# Tuning a minibinder against ribosomal protein eS6

The target is small ribosomal subunit protein eS6 from Halarchaeum.

Target sequence: MATFNVVVADPAEGAAYPIEVEGQDANRFIGRNIGDEVDGDAVGLTGCTLEITGGSDEAGRPMRGDVSGPGLESVLVKEESVGYNPERDGERRRISVRGSEVSDATVQINAKVTETGDESVASLLGEDEEEADEADE

Starting binder sequence: DDEEEEYFYNLMINLGQAENTMELVLSRKKVSKKKAYKNARKMLYMMFKPIEKIAKKKLSKKKRKKVKKEFLKLLKKAQ

Folding the sequences together gives this model.
Amino acid sequence: MATFNVVVADPAEGAAYPIEVEGQDANRFIGRNIGDEVDGDAVGLTGCTLEITGGSDEAGRPMRGDVSGPGLESVLVKEESVGYNPERDGERRRISVRGSEVSDATVQINAKVTETGDESVASLLGEDEEEADEADE
Amino acid sequence: DDEEEEYFYNLMINLGQAENTMELVLSRKKVSKKKAYKNARKMLYMMFKPIEKIAKKKLSKKKRKKVKKEFLKLLKKAQ
């Protein structure tokens, strides 16, 4: 039975939430790929739709949207494709990356909210922090 | 060595994913700037925990410090 830590970003509300899913809720992610939509019910966000944007396995190997399947692949990477300093020219490094398909090997899934229902994500999760709208004006 | 470099590079890619999540949070429309920036920092710390755990186990002290430096750059963007 799979367990995932799902990081759900909600750009509309400027927030992101770590939600642990397991059991049948986790199974809703199995077989899905980066770019696929998942019903928000899987993370307690009824009425919302999520899009998988990335993830990683237990060893920190990142999921790549351009690598098919759930397995590891040895890929050549360009240094500018990450937050790493690209000063070195010409050399492409082979690294093992996780494929784009969510599997039991995945431990973290990154997702974003693409559609919301009538309630905000914060309200659905009961995580509204009371912060008056402090104008920076 | 080569194994250490592979872990280091993979952790940098993970930081890139954290940056993408941060940018989604900061693109806010409905909440105050203060709230979005607070949420972004909270999320960055949460996403960095597993990265730091792996860095402690697999990287030299020098490489671990580089990982932390890049994380701190992301935190600065969320101020």

Every structure and outcome here is a computational prediction, untested by experiment.

## Trial 1: K29->R

Binder loop residue K29 forms a backbone-to-backbone hydrogen bond with target A12.

The mutant is neither a better nor a poorer predicted binder, so the starting design remains the incumbent. R29 only grazes target P11 and A12, and binder M12 loses contact with target Y84. Neither contact change seems to matter much.

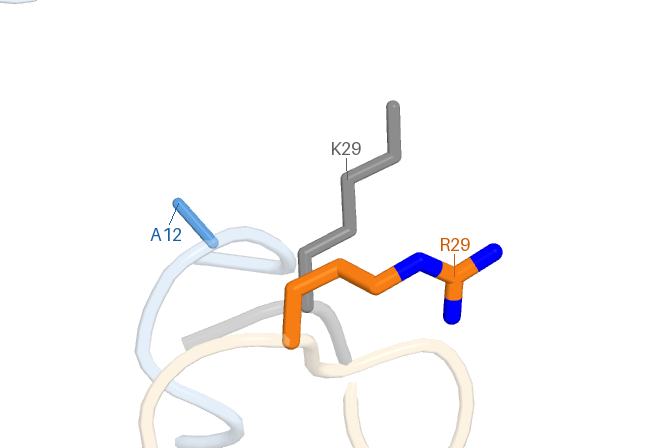
K29->R beside target A12, with the old side chain gray, the new one orange and target residues blue. Only one of the repeated predictions is pictured each time, with dashes for its possible hydrogen bonds; the text follows the consensus of the predictions, so the two can differ.

## Trial 2: Q17->L, L24->M, V25->I

On the binder's first helix, Q17 hydrogen-bonds to target N110 and the G55 backbone. L24 rests against target A9 and K112, and V25 against G14, A15 and A16.

The result is a far poorer predicted binder and is discarded. L17 finds no lasting partner, M24 meets target A9 and P11, and I25 keeps valine's contacts. Binder N10 also loses its bond to the target S96 backbone. Leucine's side chain cannot hydrogen-bond, making position 17 a plausible culprit, though not an isolated one.

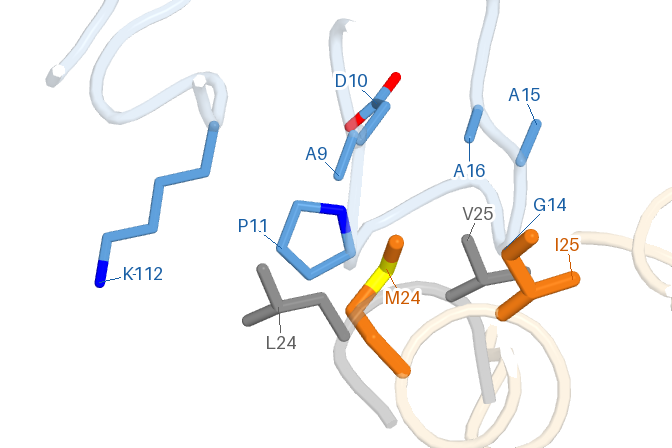
L24->M and V25->I near target A9, P11, G14 to A16 and K112.

## Trial 3: K38->Q

K38, on the binder's second helix, forms a salt bridge with target E131.

Predicted binding is essentially unchanged, and the incumbent stays. Q38 makes no persistent target contact. E131 lies in the acidic, probably flexible tail, where an exposed ion pair may be worth little.

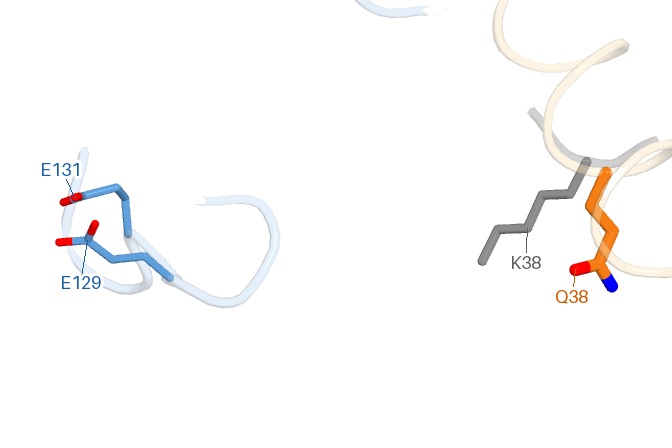
K38->Q with target E129 and E131.

## Trial 4: S27->Y, M47->V, E70->T

Binder S27 brushes target P11, and M47 lightly contacts V7, Q108 and N110. E70, on the third helix, has no regular partner.

Together these mutations make a far poorer predicted binder, which is dropped. Y27 still only brushes target P11, V47 grazes V7 and Q108, and T70 grazes G83. Elsewhere, binder N10 and Q17 lose their bonds to the target backbone, and M12 leaves target Y84. Valine and threonine are weak helix formers and might unsettle the binder, but the cause is unresolved.

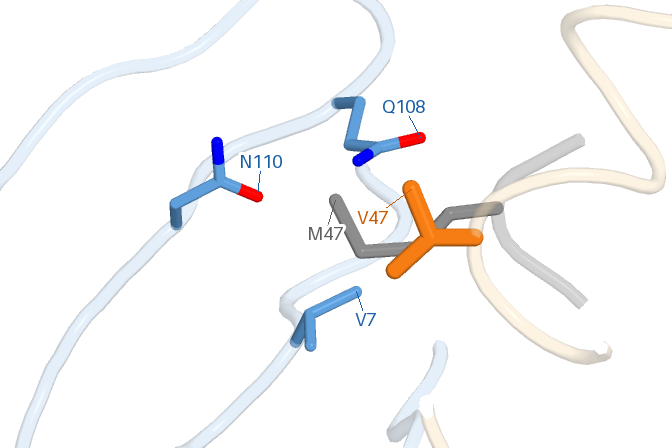
M47->V near target V7, Q108 and N110.

## Trial 5: N14->K, M47->Q

Binder N14, on the first helix, hydrogen-bonds to the target G60 backbone. M47, on the second, sits loosely by target V7, Q108 and N110.

A poorer predicted binder results, and the incumbent holds. K14 bonds to target S56 and leans on G60, while Q47 bonds to Q108. However, binder Q17 loses its bond to target N110, and I54 leaves target A59. The new polar contacts apparently fail to repay those they displace.

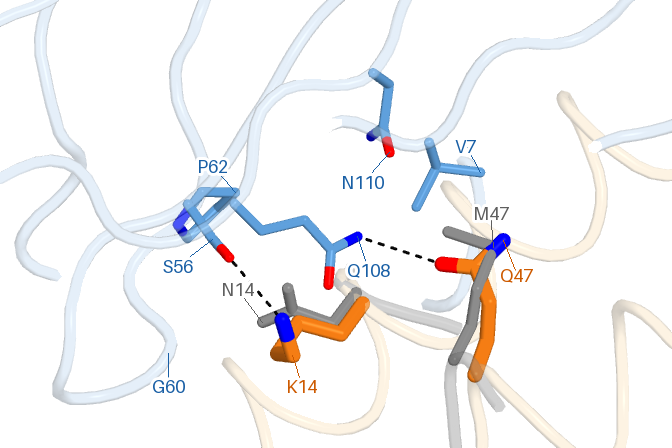
N14->K and M47->Q among target V7, S56, G60, P62, Q108 and N110.

## Trial 6: E5->K, M12->L, K30->R

On the binder's first helix, E5 lies against target R93 and M12 against Y84. Loop residue K30 bonds to target A12 through the backbone.

This is a comparable predicted binder, so nothing is carried forward. R30 keeps the backbone bond and adds a salt bridge to target E13. K5 brings positive charge next to target R93, and L12 only skims N85. Gains and losses may cancel, or all may be small.

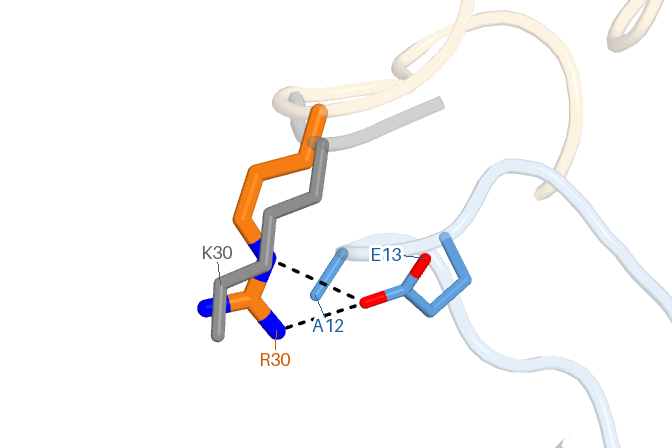
K30->R with target A12 and E13.

## Trial 7: L24->E, R28->M, M43->L

Binder L24 contacts target A9 and K112, and R28 skims P11, A12 and G14. M43, on the second helix, rests on target A16.

The variant is a far poorer predicted binder and is rejected. It cannot be placed reliably on the target, so there are no new contacts to interpret. Putting a carboxylate against the nonpolar A9 could be costly, but the other mutations may contribute.

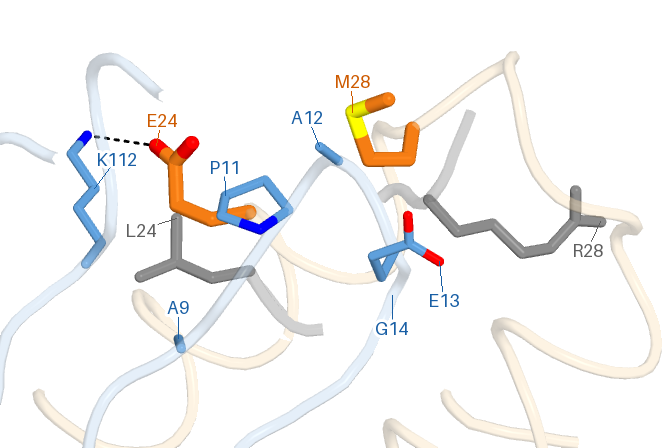
R28->M and L24->E near target A9, P11 to G14 and K112.

## Trial 8: G16->E, A36->R

Binder G16, in the first helix, has no consistent target contact. A36, in the second, just reaches target G14.

The pair gives a better predicted binder, which becomes the incumbent. E16 lies against target V82, while R36 still only grazes G14. The gain comes even though binder K29 and K30 lose their backbone bonds to target A12. Replacing flexible glycine may steady the helix as well as add contact, although neither mutation is tested alone.

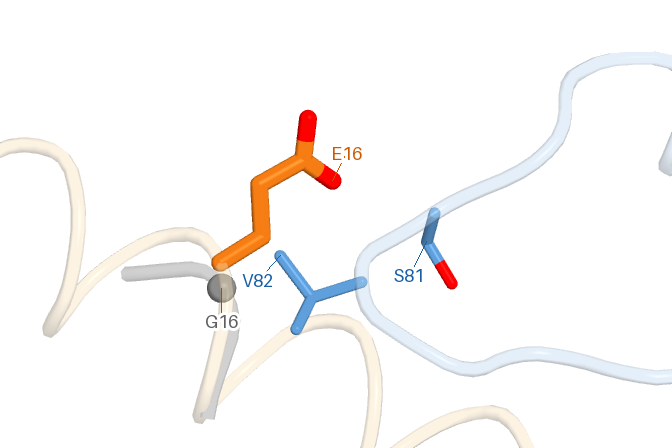
G16->E beside target S81 and V82.

## Trial 9: V25->I

Binder V25 now sits against G14 and A15 on a target strand.

Isoleucine makes this a poorer predicted binder, so valine stays. I25 also reaches target A16, and binder R28 and K38 gain contacts, but L24 pulls away from target A9 and P11. The extra carbon probably props the helix off a closely fitting surface. It may also have contributed to the loss in trial 2.

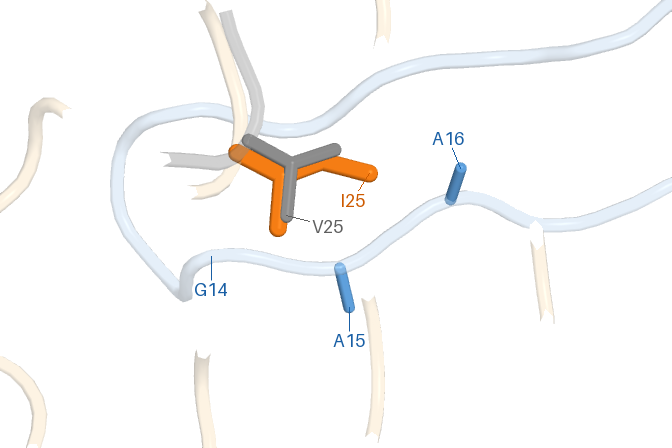
V25->I against target G14, A15 and A16.

## Trial 10: E5->Y, R41->N

Binder E5 touches target R93 and the similarly charged E87. R41, on the second helix, does not engage the target.

This variant is also a poorer predicted binder and is set aside. Y5 settles against target V77, Y84 and I95, while N41 remains out of contact. Binder Y9 loses target Y84, and E16 loses V82. The new ring may compete with Y9 for space, or asparagine may weaken the second helix.

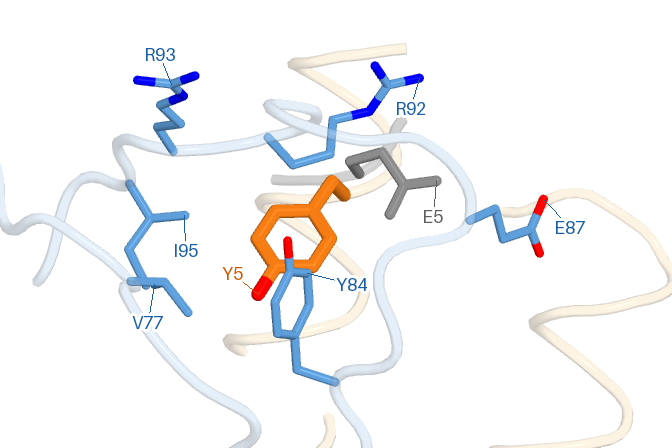
E5->Y among target V77, Y84, E87, R92, R93 and I95.

## Trial 11: S27->E

Binder S27, late in the first helix, makes glancing contact with target P11.

Predicted binding hardly moves, and the incumbent is retained. E27 contacts P11 just as lightly. Tyrosine did the same in trial 4, suggesting that this position lies at the margin of the interface.

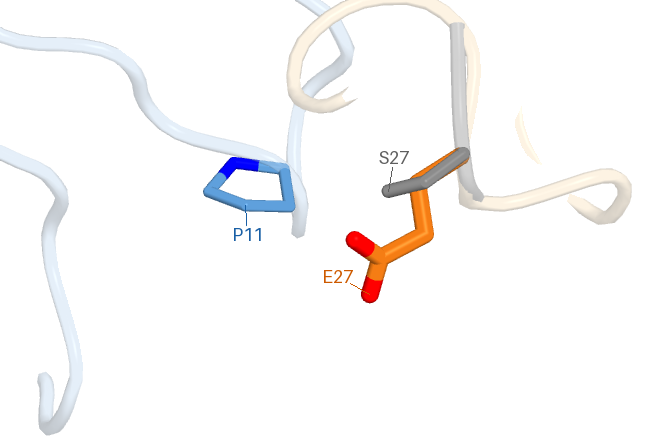
S27->E next to target P11.

## Trial 12: T21->L, L24->V, Y45->K

Binder T21 only skims target V7, A9 and A16, whereas L24 rests against A9, P11 and K112. Y45, on the second helix, has no stable partner.

The combination is a better predicted binder and takes over as incumbent. L21 nestles against target V7 and N110, V24 keeps leucine's partners, and K45 stays clear of the target. Binder Q17 gains a bond to the target M63 backbone, and R28 meets target P11. Leucine plausibly fills space that threonine left open, with the smaller V24 letting the helix settle, but the credit cannot be divided.

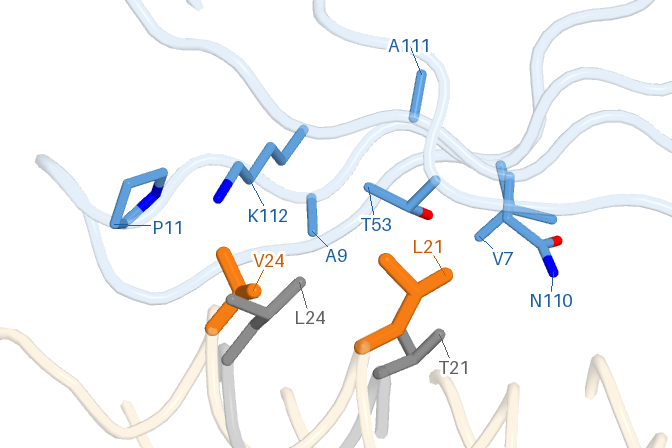
L24->V and T21->L near target V7, A9, P11, T53 and N110 to K112.

## Trial 13: K35->V

K35, on the binder's second helix, lightly touches target E13 and G14.

The mutant is an equivalent predicted binder and is not adopted. V35 makes the same faint contacts, so the lysine's charge probably gains little from the nearby glutamate.

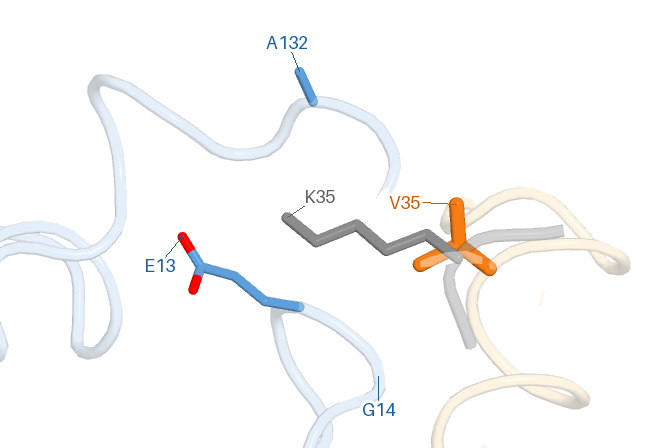
K35->V with target E13, G14 and A132.

## Trial 14: N10->W

Binder N10, on the first helix, contacts target R61 and P62 and hydrogen-bonds to the S96 backbone.

This single mutation yields a better predicted binder and a new incumbent. W10 keeps those interactions and extends over target G60. Binder Y9 gains a bond to target E79 and contact with V82 while leaving V77, and F8 meets target Y84. Binder D2 and E5 lose target R93. Tryptophan likely suits this site because its broad ring covers the loop while its NH can still donate a hydrogen bond.

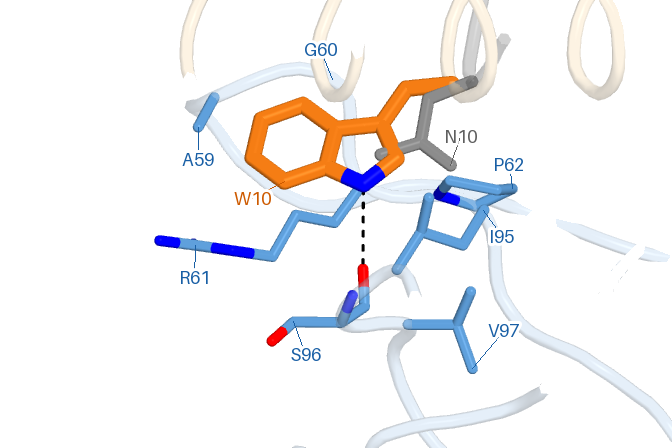
N10->W among target A59 to P62 and I95 to V97.

## Trial 15: V24->Y, R28->Q

Binder V24 contacts target A9, P11 and K112, and loop residue R28 lies along P11 and A12.

These mutations produce a poorer predicted binder, leaving the incumbent in place. Y24 keeps valine's partners and adds a bond to the target V113 backbone, while Q28 retains only P11. The ring may be too bulky, or arginine's longer reach may be missed.

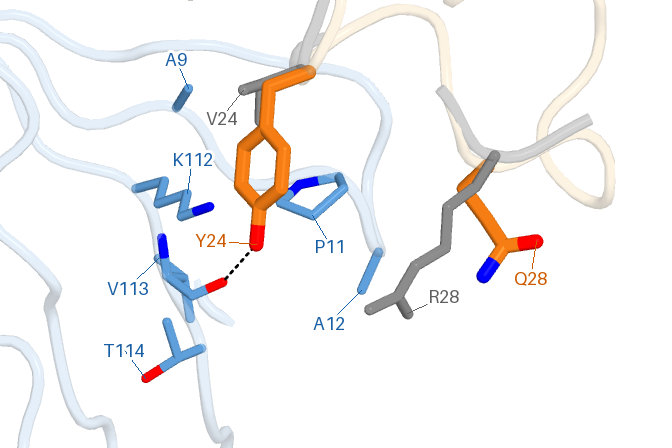
V24->Y and R28->Q near target A9, P11, A12 and K112 to T114.

## Trial 16: M12->F, R36->K

Binder M12 rests on target V82, and R36 grazes G14.

The variant is about as good a predicted binder as the incumbent, which stands. F12 covers target V82 and G83, and K36 sits more fully against G14. Neither added contact brings an evident benefit, suggesting that both positions are tolerant.

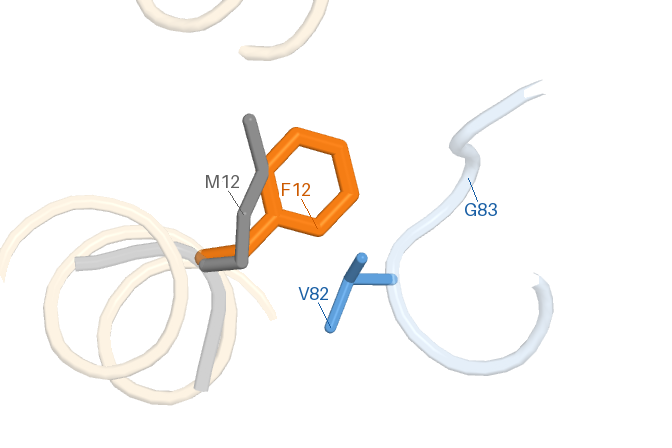
M12->F beside target V82 and G83.

## The final design

The best design comes from trial 14 and carries N10->W, G16->E, T21->L, L24->V, A36->R and Y45->K. It is a far better predicted binder than the start, with a confidently modelled interface.

Final binder sequence: DDEEEEYFYWLMINLEQAENLMEVVLSRKKVSKKKRYKNARKMLKMMFKPIEKIAKKKLSKKKRKKVKKEFLKLLKKAQ

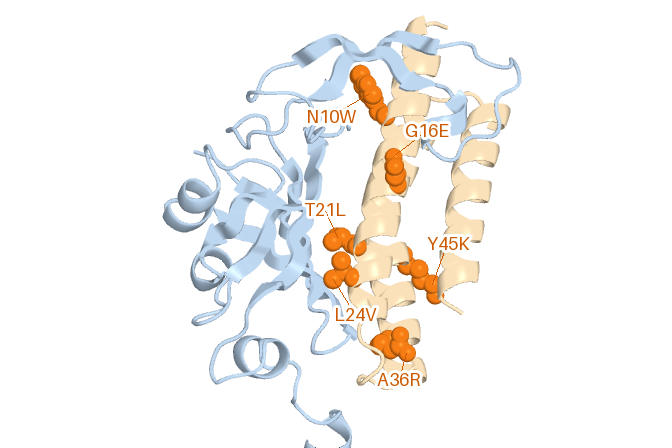
The final complex, with the target pale blue, the binder pale orange and side chains that differ from the start as orange spheres.

## What this target wants from a binder

The predictions favor an interface carried mainly by the binder's first helix. Tryptophan at position 10, covering target G60 to P62 and bonding to the S96 backbone, is the one gain traced to a single mutation. Amides appear to suit positions 14 and 17, with N14 bonding to target G60 and Q17 to G55, M63 and N110. Binder E6 bonds to target S96, and Y9 combines nonpolar contact with bonds to E79 and R93, though neither is mutated here.

Over the target surface from V7 to A16, the predictions favor closely fitted nonpolar side chains: leucine at binder position 21 and valines at 24 and 25. The second helix adds M43, M46 and M47, plus N39 bonding to the target G14 backbone. Glutamate at binder position 16 may help mainly by stabilizing the helix, since its contact with target V82 does not persist in the final model.

The clearest thing to avoid is extra bulk at binder position 25. Variants that replace N14, Q17 or M47, or put glutamate or tyrosine at 24, are also poorer predicted binders, though always alongside other mutations. Peripheral salt bridges appear to count for little, and a new contact is of doubtful value when it displaces an established one.